# Mutating a minibinder against a DUF2577 domain-containing protein

The target was a DUF2577 domain-containing protein, possibly a single domain of it.

Target sequence: MAENKATTLEQLRALAERGKLDTLNRVDQLLESIIPLLEGAQHSGTTVTLPAENWSGRAQTVKDNILLADEKYWYIVCADADCFMAVSETGVKADNITVNGQVTFHCEVTPTENLTIYILRLEVEQNNE

Starting binder: SPRALIRRIIREQYPDATAEEFREIIAALRAVIMKHPEDKPLFAIVSLTIEIVTEELEELERQ

Structure prediction before any mutation:
Amino acid sequence: MAENKATTLEQLRALAERGKLDTLNRVDQLLESIIPLLEGAQHSGTTVTLPAENWSGRAQTVKDNILLADEKYWYIVCADADCFMAVSETGVKADNITVNGQVTFHCEVTPTENLTIYILRLEVEQNNE
Amino acid sequence: SPRALIRRIIREQYPDATAEEFREIIAALRAVIMKHPEDKPLFAIVSLTIEIVTEELEELERQ
Repeated sequence: MAENKATTLEQLRALAERGKLDTLNRVDQLLESIIPLLEGAQHSGTTVTLPAENWSGRAQTVKDNILLADEKYWYIVCADADCFMAVSETGVKADNITVNGQVTFHCEVTPTENLTIYILRLEVEQNNE
Repeated sequence: SPRALIRRIIREQYPDATAEEFREIIAALRAVIMKHPEDKPLFAIVSLTIEIVTEELEELERQ
């Protein structure tokens, strides 16, 4: 928790500079524009599991209390590193969060293994309401 | 939305990118998340960025 955002940015810049040496200067510029989303926003995260047995009609809904249907929250949903390929191959995607406490996932092909998904919540605006 | 914001950044920074350049960018972004999968917020943002660059590549190839 004591890690500062500047240290994380230095690690990301080092990785982008290596990519620049091997491929393109472009990745460094892109990452430096995108990383401030993390630095400028309060964020929270949760990991949810999509059990293989819970798919019905190519859909399943999971619950987590950090999922709030409020315009000030932006959500980024990605597969855990260990199931990245399985999620990609099955086309699993999250719907927009429109009901407090839950999110529905859809798939193109019903997964045969449990999937682990990380959900990042960003608070990107400050409201005085 | 994070999608709209990231797409705008991509289009502003790469207005004349070729399909091959986008493929190279995608490969480099994948290398980033493979190196540090434990940093979940970073992994999430870079994964979304890969998805959006892929969409831009697909749109470009349709032309």

All structures and binding outcomes here were computational predictions, not laboratory measurements.

## Design 1: Q13→L and E21→Q

Binder Q13, in helix 1, hydrogen-bonded to target S33 and the backbone of target L30, while E21, in helix 2, formed a salt bridge with target R26. With Q13→L and E21→Q, predicted affinity was about unchanged, so the starting binder remained the incumbent, or best design so far. The leucine rested against target Q29 and L30, and the glutamine had no lasting partner. Either the polar bonds were worth little or new packing offset their loss.

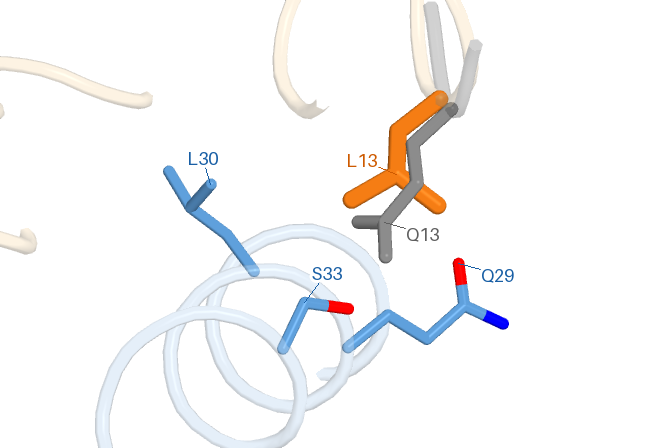
Q13→L beside target Q29, L30 and S33, with the old side chain gray, the new one orange and target residues blue. Here and below, any dashes link polar atoms that lie close in one sampled model; only those that persist from model to model count as bonds in the text.

## Design 2: E24→S and L29→Q

In helix 2, E24→S shortened a residue that grazed target T23, and L29→Q put a polar group where leucine had met target L31. The design tied with the incumbent and was dropped. Serine still grazed T23, and glutamine only brushed target V27, L30 and L31, suggesting that the leucine's packing was dispensable.

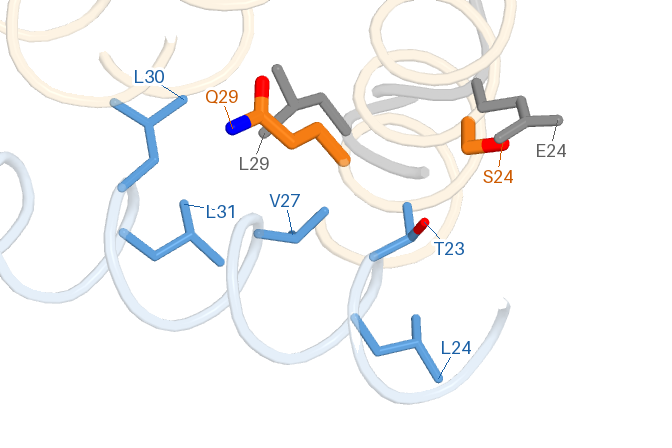
L29→Q and E24→S with target T23, V27, L30 and L31.

## Design 3: A44→L

A44→L enlarged a helix 3 alanine that sat against Y118 and L120 on a target strand. Predicted affinity decreased sharply, and the binder could no longer be placed with confidence. Helix and strand probably approached too closely here to admit leucine.

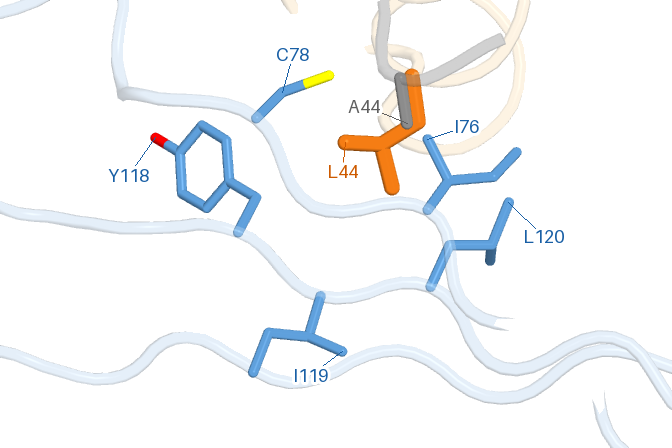
A44→L with target I76, C78, Y118 and L120.

## Design 4: E21→A, L29→I, D39→Y and V46→Y

E21→A removed the charge paired with target R26, and L29→I reshaped a contact with target L31. D39→Y changed a loop residue with no steady partner, and V46→Y enlarged a helix 3 residue that skimmed target L31. The combination was inferior by the score. Binder Y46 packed against L31 of the target and I29 against its V27, while A21 and Y39 held no contacts. Since design 1 had tolerated losing the salt bridge, that loss alone seemed an unlikely cause.

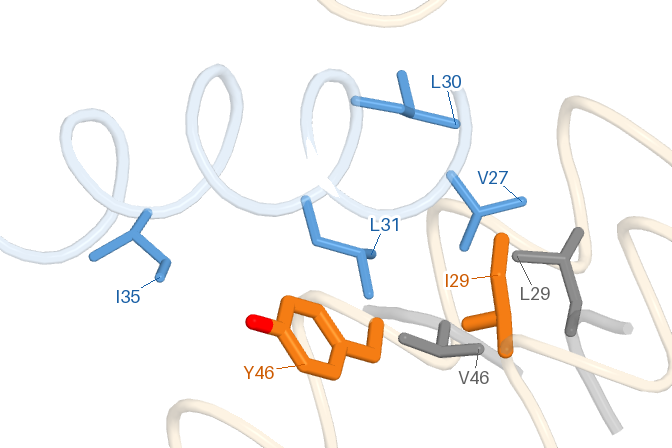
L29→I and V46→Y with target V27, L30, L31 and I35.

## Design 5: A44→K

A44→K placed a long, charged side chain where alanine met target Y118 and L120. It was predicted to destabilize the complex severely, and no reliable binding arrangement emerged. Burying a charge is costly, but uncharged leucine had also failed, so size was the simplest shared explanation.

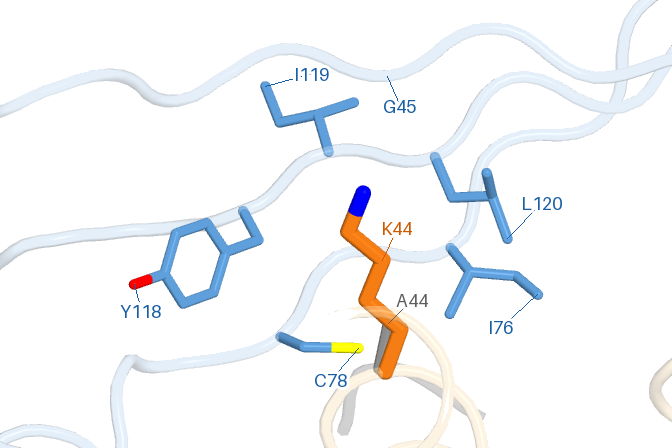
A44→K with target I76, C78, Y118 and L120.

## Design 6: I6→L and K40→A

I6→L altered a helix 1 residue lightly touching target I34 and L37. K40→A truncated a helix 3 lysine that paired with target D80 and lay against target Y118. Together they were expected to reduce affinity. The leucine packed against I34 and the alanine still reached Y118, but the salt bridge vanished, as did binder L29's contact with target L31. The lost charge pair was a plausible cause, though never tested alone.

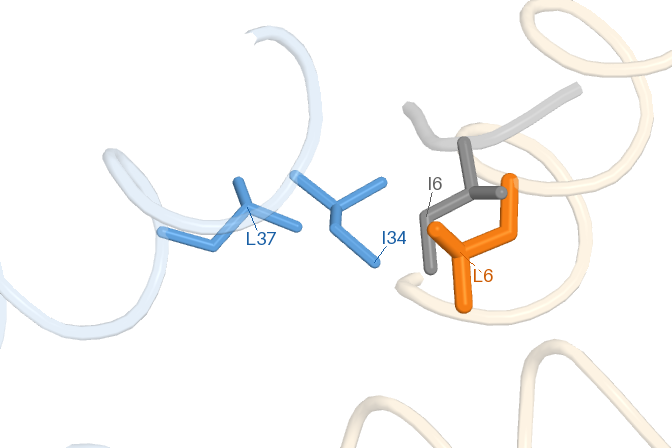
I6→L with target I34 and L37.

## Design 7: K35→R

K35→R exchanged one positive side chain for another at a helix 2 position without a stable target contact. Predicted affinity hardly moved, and the incumbent stayed. Arginine found no partner either, which probably explained the indifference.

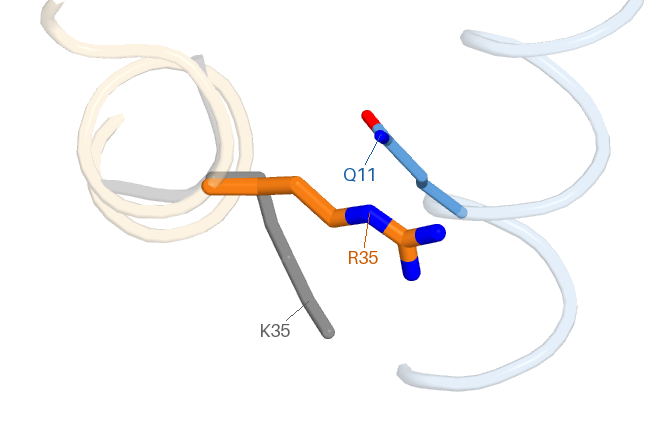
K35→R with target Q11, the old binder superimposed on the new pose.

## Design 8: I25→L, H36→M, L42→F and T49→L

I25→L changed a helix 2 contact with target V27, and H36→M an unengaged loop residue. In helix 3, L42→F enlarged a residue grazing target L38, and T49→L replaced one seated on target L30 and I34. The design was level with the incumbent and was not kept. Binder F42 met target L31 and L49 retained threonine's partners, but L25 made only glancing contacts, and binder A28 and L29 lost their packing. Gains and losses may have cancelled.

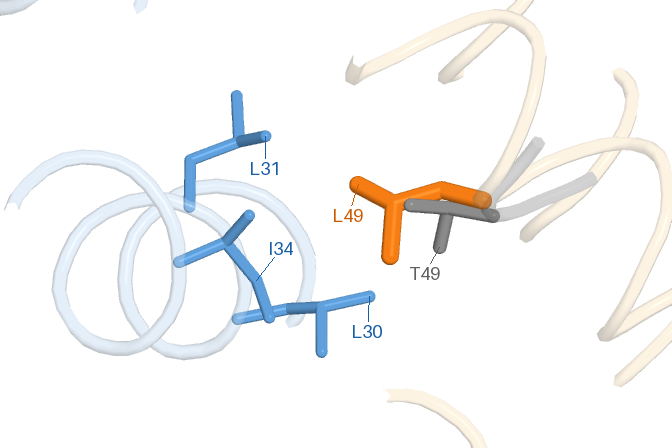
T49→L with target L30, L31 and I34.

## Design 9: I33→S

I33→S made a hydrophobic helix 2 residue small and polar, at a position with no persistent target contact. Predicted affinity increased, and this design became the incumbent. Serine was equally unengaged, so the contacts did not explain the gain.

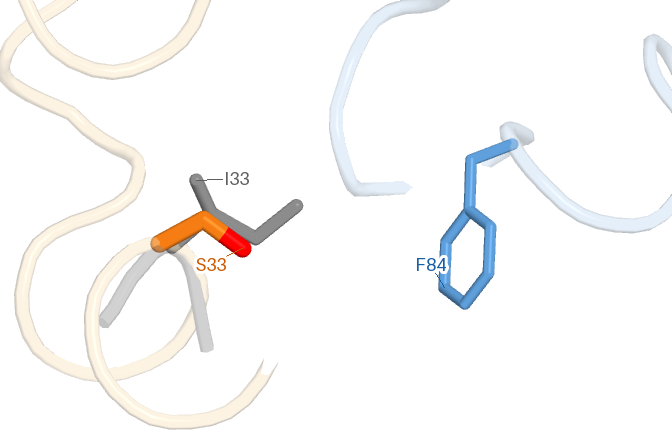
I33→S with target F84.

## Design 10: S1→G and Y14→F

S1→G trimmed the N-terminal residue, which brushed target W74. Y14→F removed the hydroxyl from a loop tyrosine that lay against target R26 and L30 and hydrogen-bonded to the R26 backbone. The pair was predicted to stabilize the complex and was carried forward. Glycine still brushed W74, and phenylalanine kept both packing partners without the hydrogen bond. A plain ring may have suited this partly nonpolar surface better, although neither mutation was tested alone.

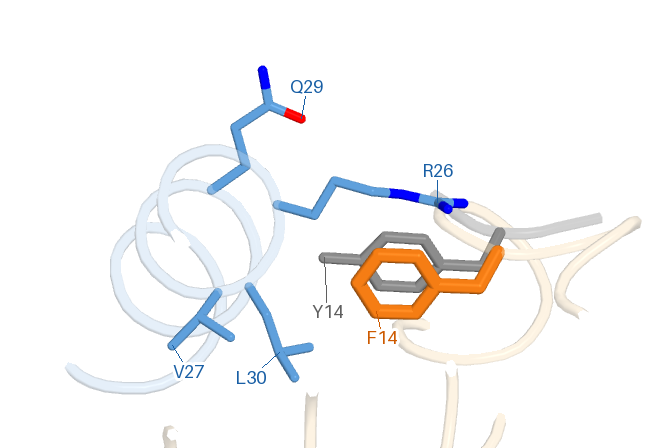
Y14→F with target R26, V27, Q29 and L30.

## Design 11: P37→K

P37→K replaced a loop proline in marginal contact with target A81. Expected affinity stayed about the same, and proline was retained. Lysine packed more closely against A81, apparently to little benefit.

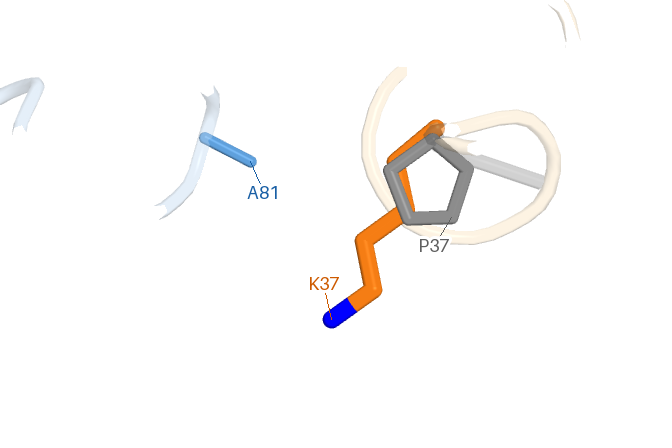
P37→K with target A81.

## Design 12: A17→N, I25→L, F43→Y and I45→L

A17→N changed a loop residue with no regular partner, and I25→L revisited the contact with target V27. In helix 3, F43→Y added a hydroxyl to the ring on target C78 and A81, while I45→L moved the branch point of a side chain touching target I34, L38 and L120. This design was superior by the score and became the incumbent.

Binder N17 grazed target R26, and L25 packed against target R26 and V27. The tyrosine kept the ring's partners, and binder L45 retained target I34 and L38, with binder L42 now also settling against L38. Elsewhere, binder Q13 lost its hydrogen bond to the target backbone. A better fit around target R26 and L38 may have helped, but no single mutation could be credited.

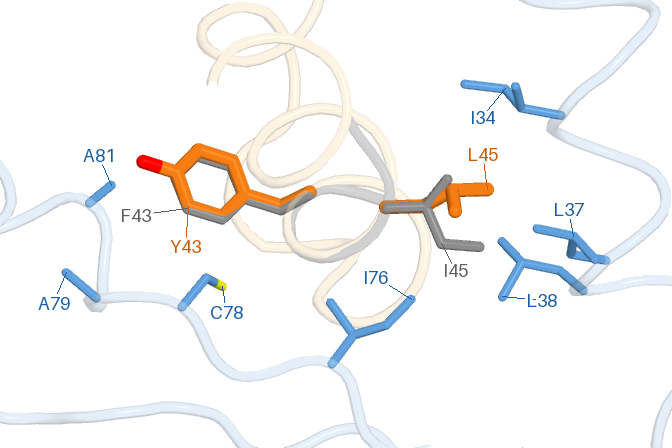
I45→L and F43→Y with target I34, L38, C78 and A81.

## Design 13: P41→Y

P41→Y introduced a large aromatic ring early in helix 3, where proline nestled among target L38, H43 and L120. A large decrease in predicted affinity followed. Tyrosine still touched H43 and L120 and hydrogen-bonded to the L38 backbone, yet distant contacts shifted: binder P2 left target I76, and binder E24 lost its hydrogen bond to target T23. The bulk probably displaced the binder, a cost that new contacts did not repay.

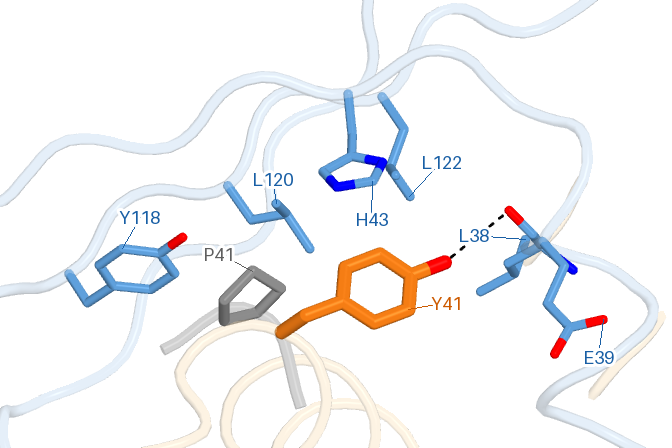
P41→Y with target L38, H43 and L120.

## Design 14: Q13→E, S33→I, Y43→F and L45→I

Q13→E put a charge on the residue contacting target Q29 and S33. In the binder, S33→I reverted a noncontacting position, Y43→F the ring on target C78 and A81, and L45→I the contact with target I34 and L38. The set was predicted to destabilize the complex. Binder E13 and F43 kept their partners and I33 had none, but I45 shifted to target L37 and L38, and binder L42 lost target L38. Both that repacking and the undoing of design 9 could have contributed.

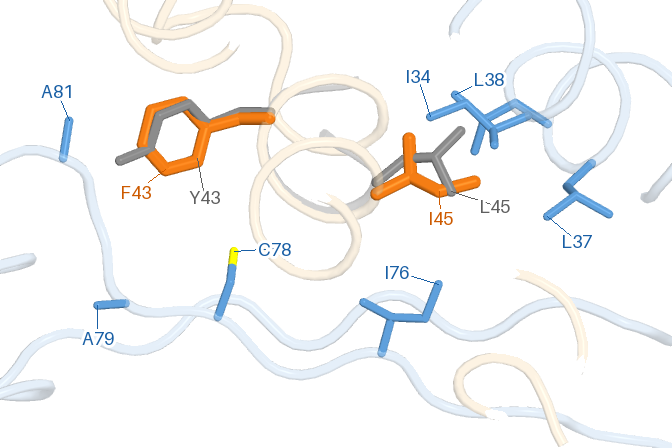
L45→I and Y43→F with target I34, L37, L38, C78 and A81.

## Design 15: G1→S, L25→I, Y43→F and L45→I

Y43→F and L45→I again altered the contacts with target C78, A81, I34 and L38. They were joined by G1→S, beside target W74, and L25→I, on target R26 and V27. Predicted affinity decreased. Binder S1 and F43 kept their contacts, I25 loosened, I45 lay against target I34 and L37, and binder L42 again lost target L38. Binder S33 was still present, so its benefit apparently could not cover these reversions.

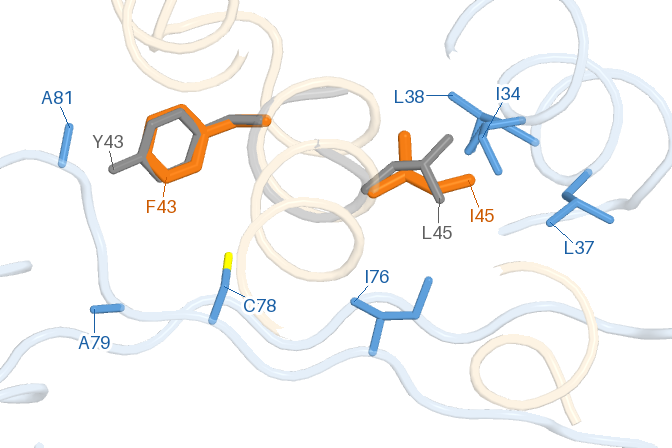
L45→I and Y43→F beside target I34, L37, L38, C78 and A81.

## Design 16: N17→Y, E21→R, E24→D and R30→K

N17→Y enlarged the loop residue grazing target R26, and E21→R reversed the charge paired with that arginine. Also in helix 2, E24→D shortened the hydrogen-bond partner of target T23, and R30→K changed a contact with target F84. These mutations were expected to reduce affinity. Binder R21 formed a salt bridge with target D22, but binder Y17 and D24 made only faint contacts, K30 disengaged, and L25 lost target R26. One new charge pair seemingly failed to offset several losses.

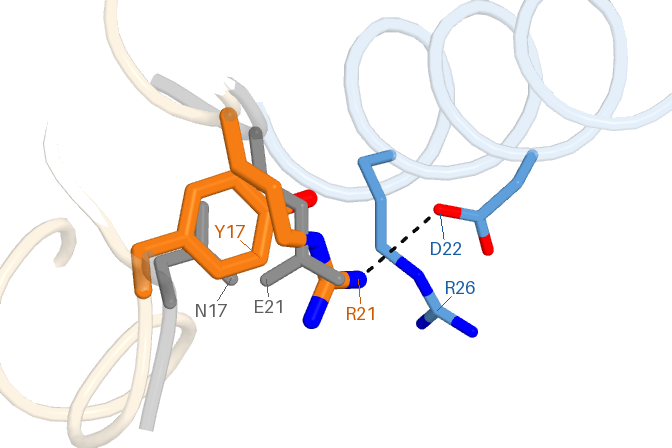
E21→R and N17→Y with target D22 and R26.

## Design 17: G1→S, Q13→E, Y43→F and L45→I

G1→S, near target W74, and Q13→E, on target Q29 and S33, accompanied Y43→F and L45→I at their contacts with target C78, A81, I34 and L38. By the score, the result was inferior to the incumbent. The first three positions kept their partners, but binder I45 held only target L38, which binder L42 lost once more. This recurring pattern suggested that Y43 and L45 were useful together, although other mutations always accompanied their reversal.

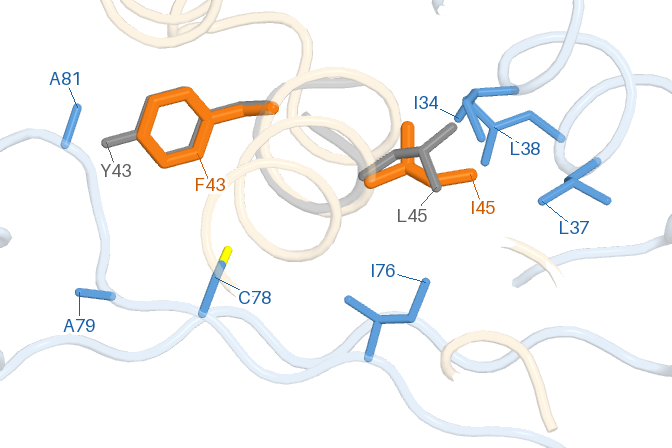
Y43→F and L45→I with target I34, L38, C78 and A81.

## The final binder

Design 12 was the best overall, with predicted affinity far above that of the starting binder and a confidently modelled interface. It carried S1→G, Y14→F, A17→N, I25→L, I33→S, F43→Y and I45→L.

Final sequence: GPRALIRRIIREQFPDNTAEEFRELIAALRAVSMKHPEDKPLYALVSLTIEIVTEELEELERQ

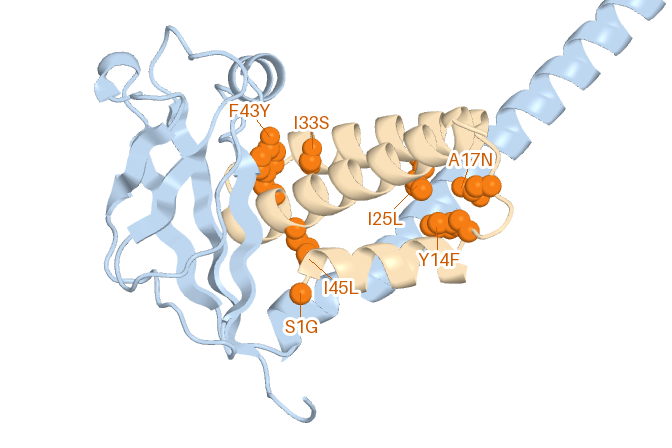
The final complex, with the target pale blue, the binder pale orange and side chains that differ from the start as orange spheres.

## What the predictions favored

The predictions favored a largely hydrophobic helix 3 fitted closely to the target. Its most sensitive tested positions called for compact side chains: P41 against target L38, H43 and L120, and A44 against target Y118 and L120. Around them, the preferred combination placed aromatic Y43 on target C78 and A81, leucines 42 and 45 on target L38, and positive K40 beside target D80.

Elsewhere, the favored binder laid nonpolar F14 and L25 along target R26, V27 and L30, and had serine at position 33 for reasons the contacts left unexplained. Binder P2, L5 and L48 covered target W74 and I76 but were never varied. The polar bonds of binder Q13 and E21 appeared replaceable in the starting design.

The clearest things to avoid were long side chains at binder position 44 and a bulky ring at 41. Removing the charge at 40, reversing it at 21, or reverting 43 and 45 together also went with lower predicted affinity, though only in combination with other mutations.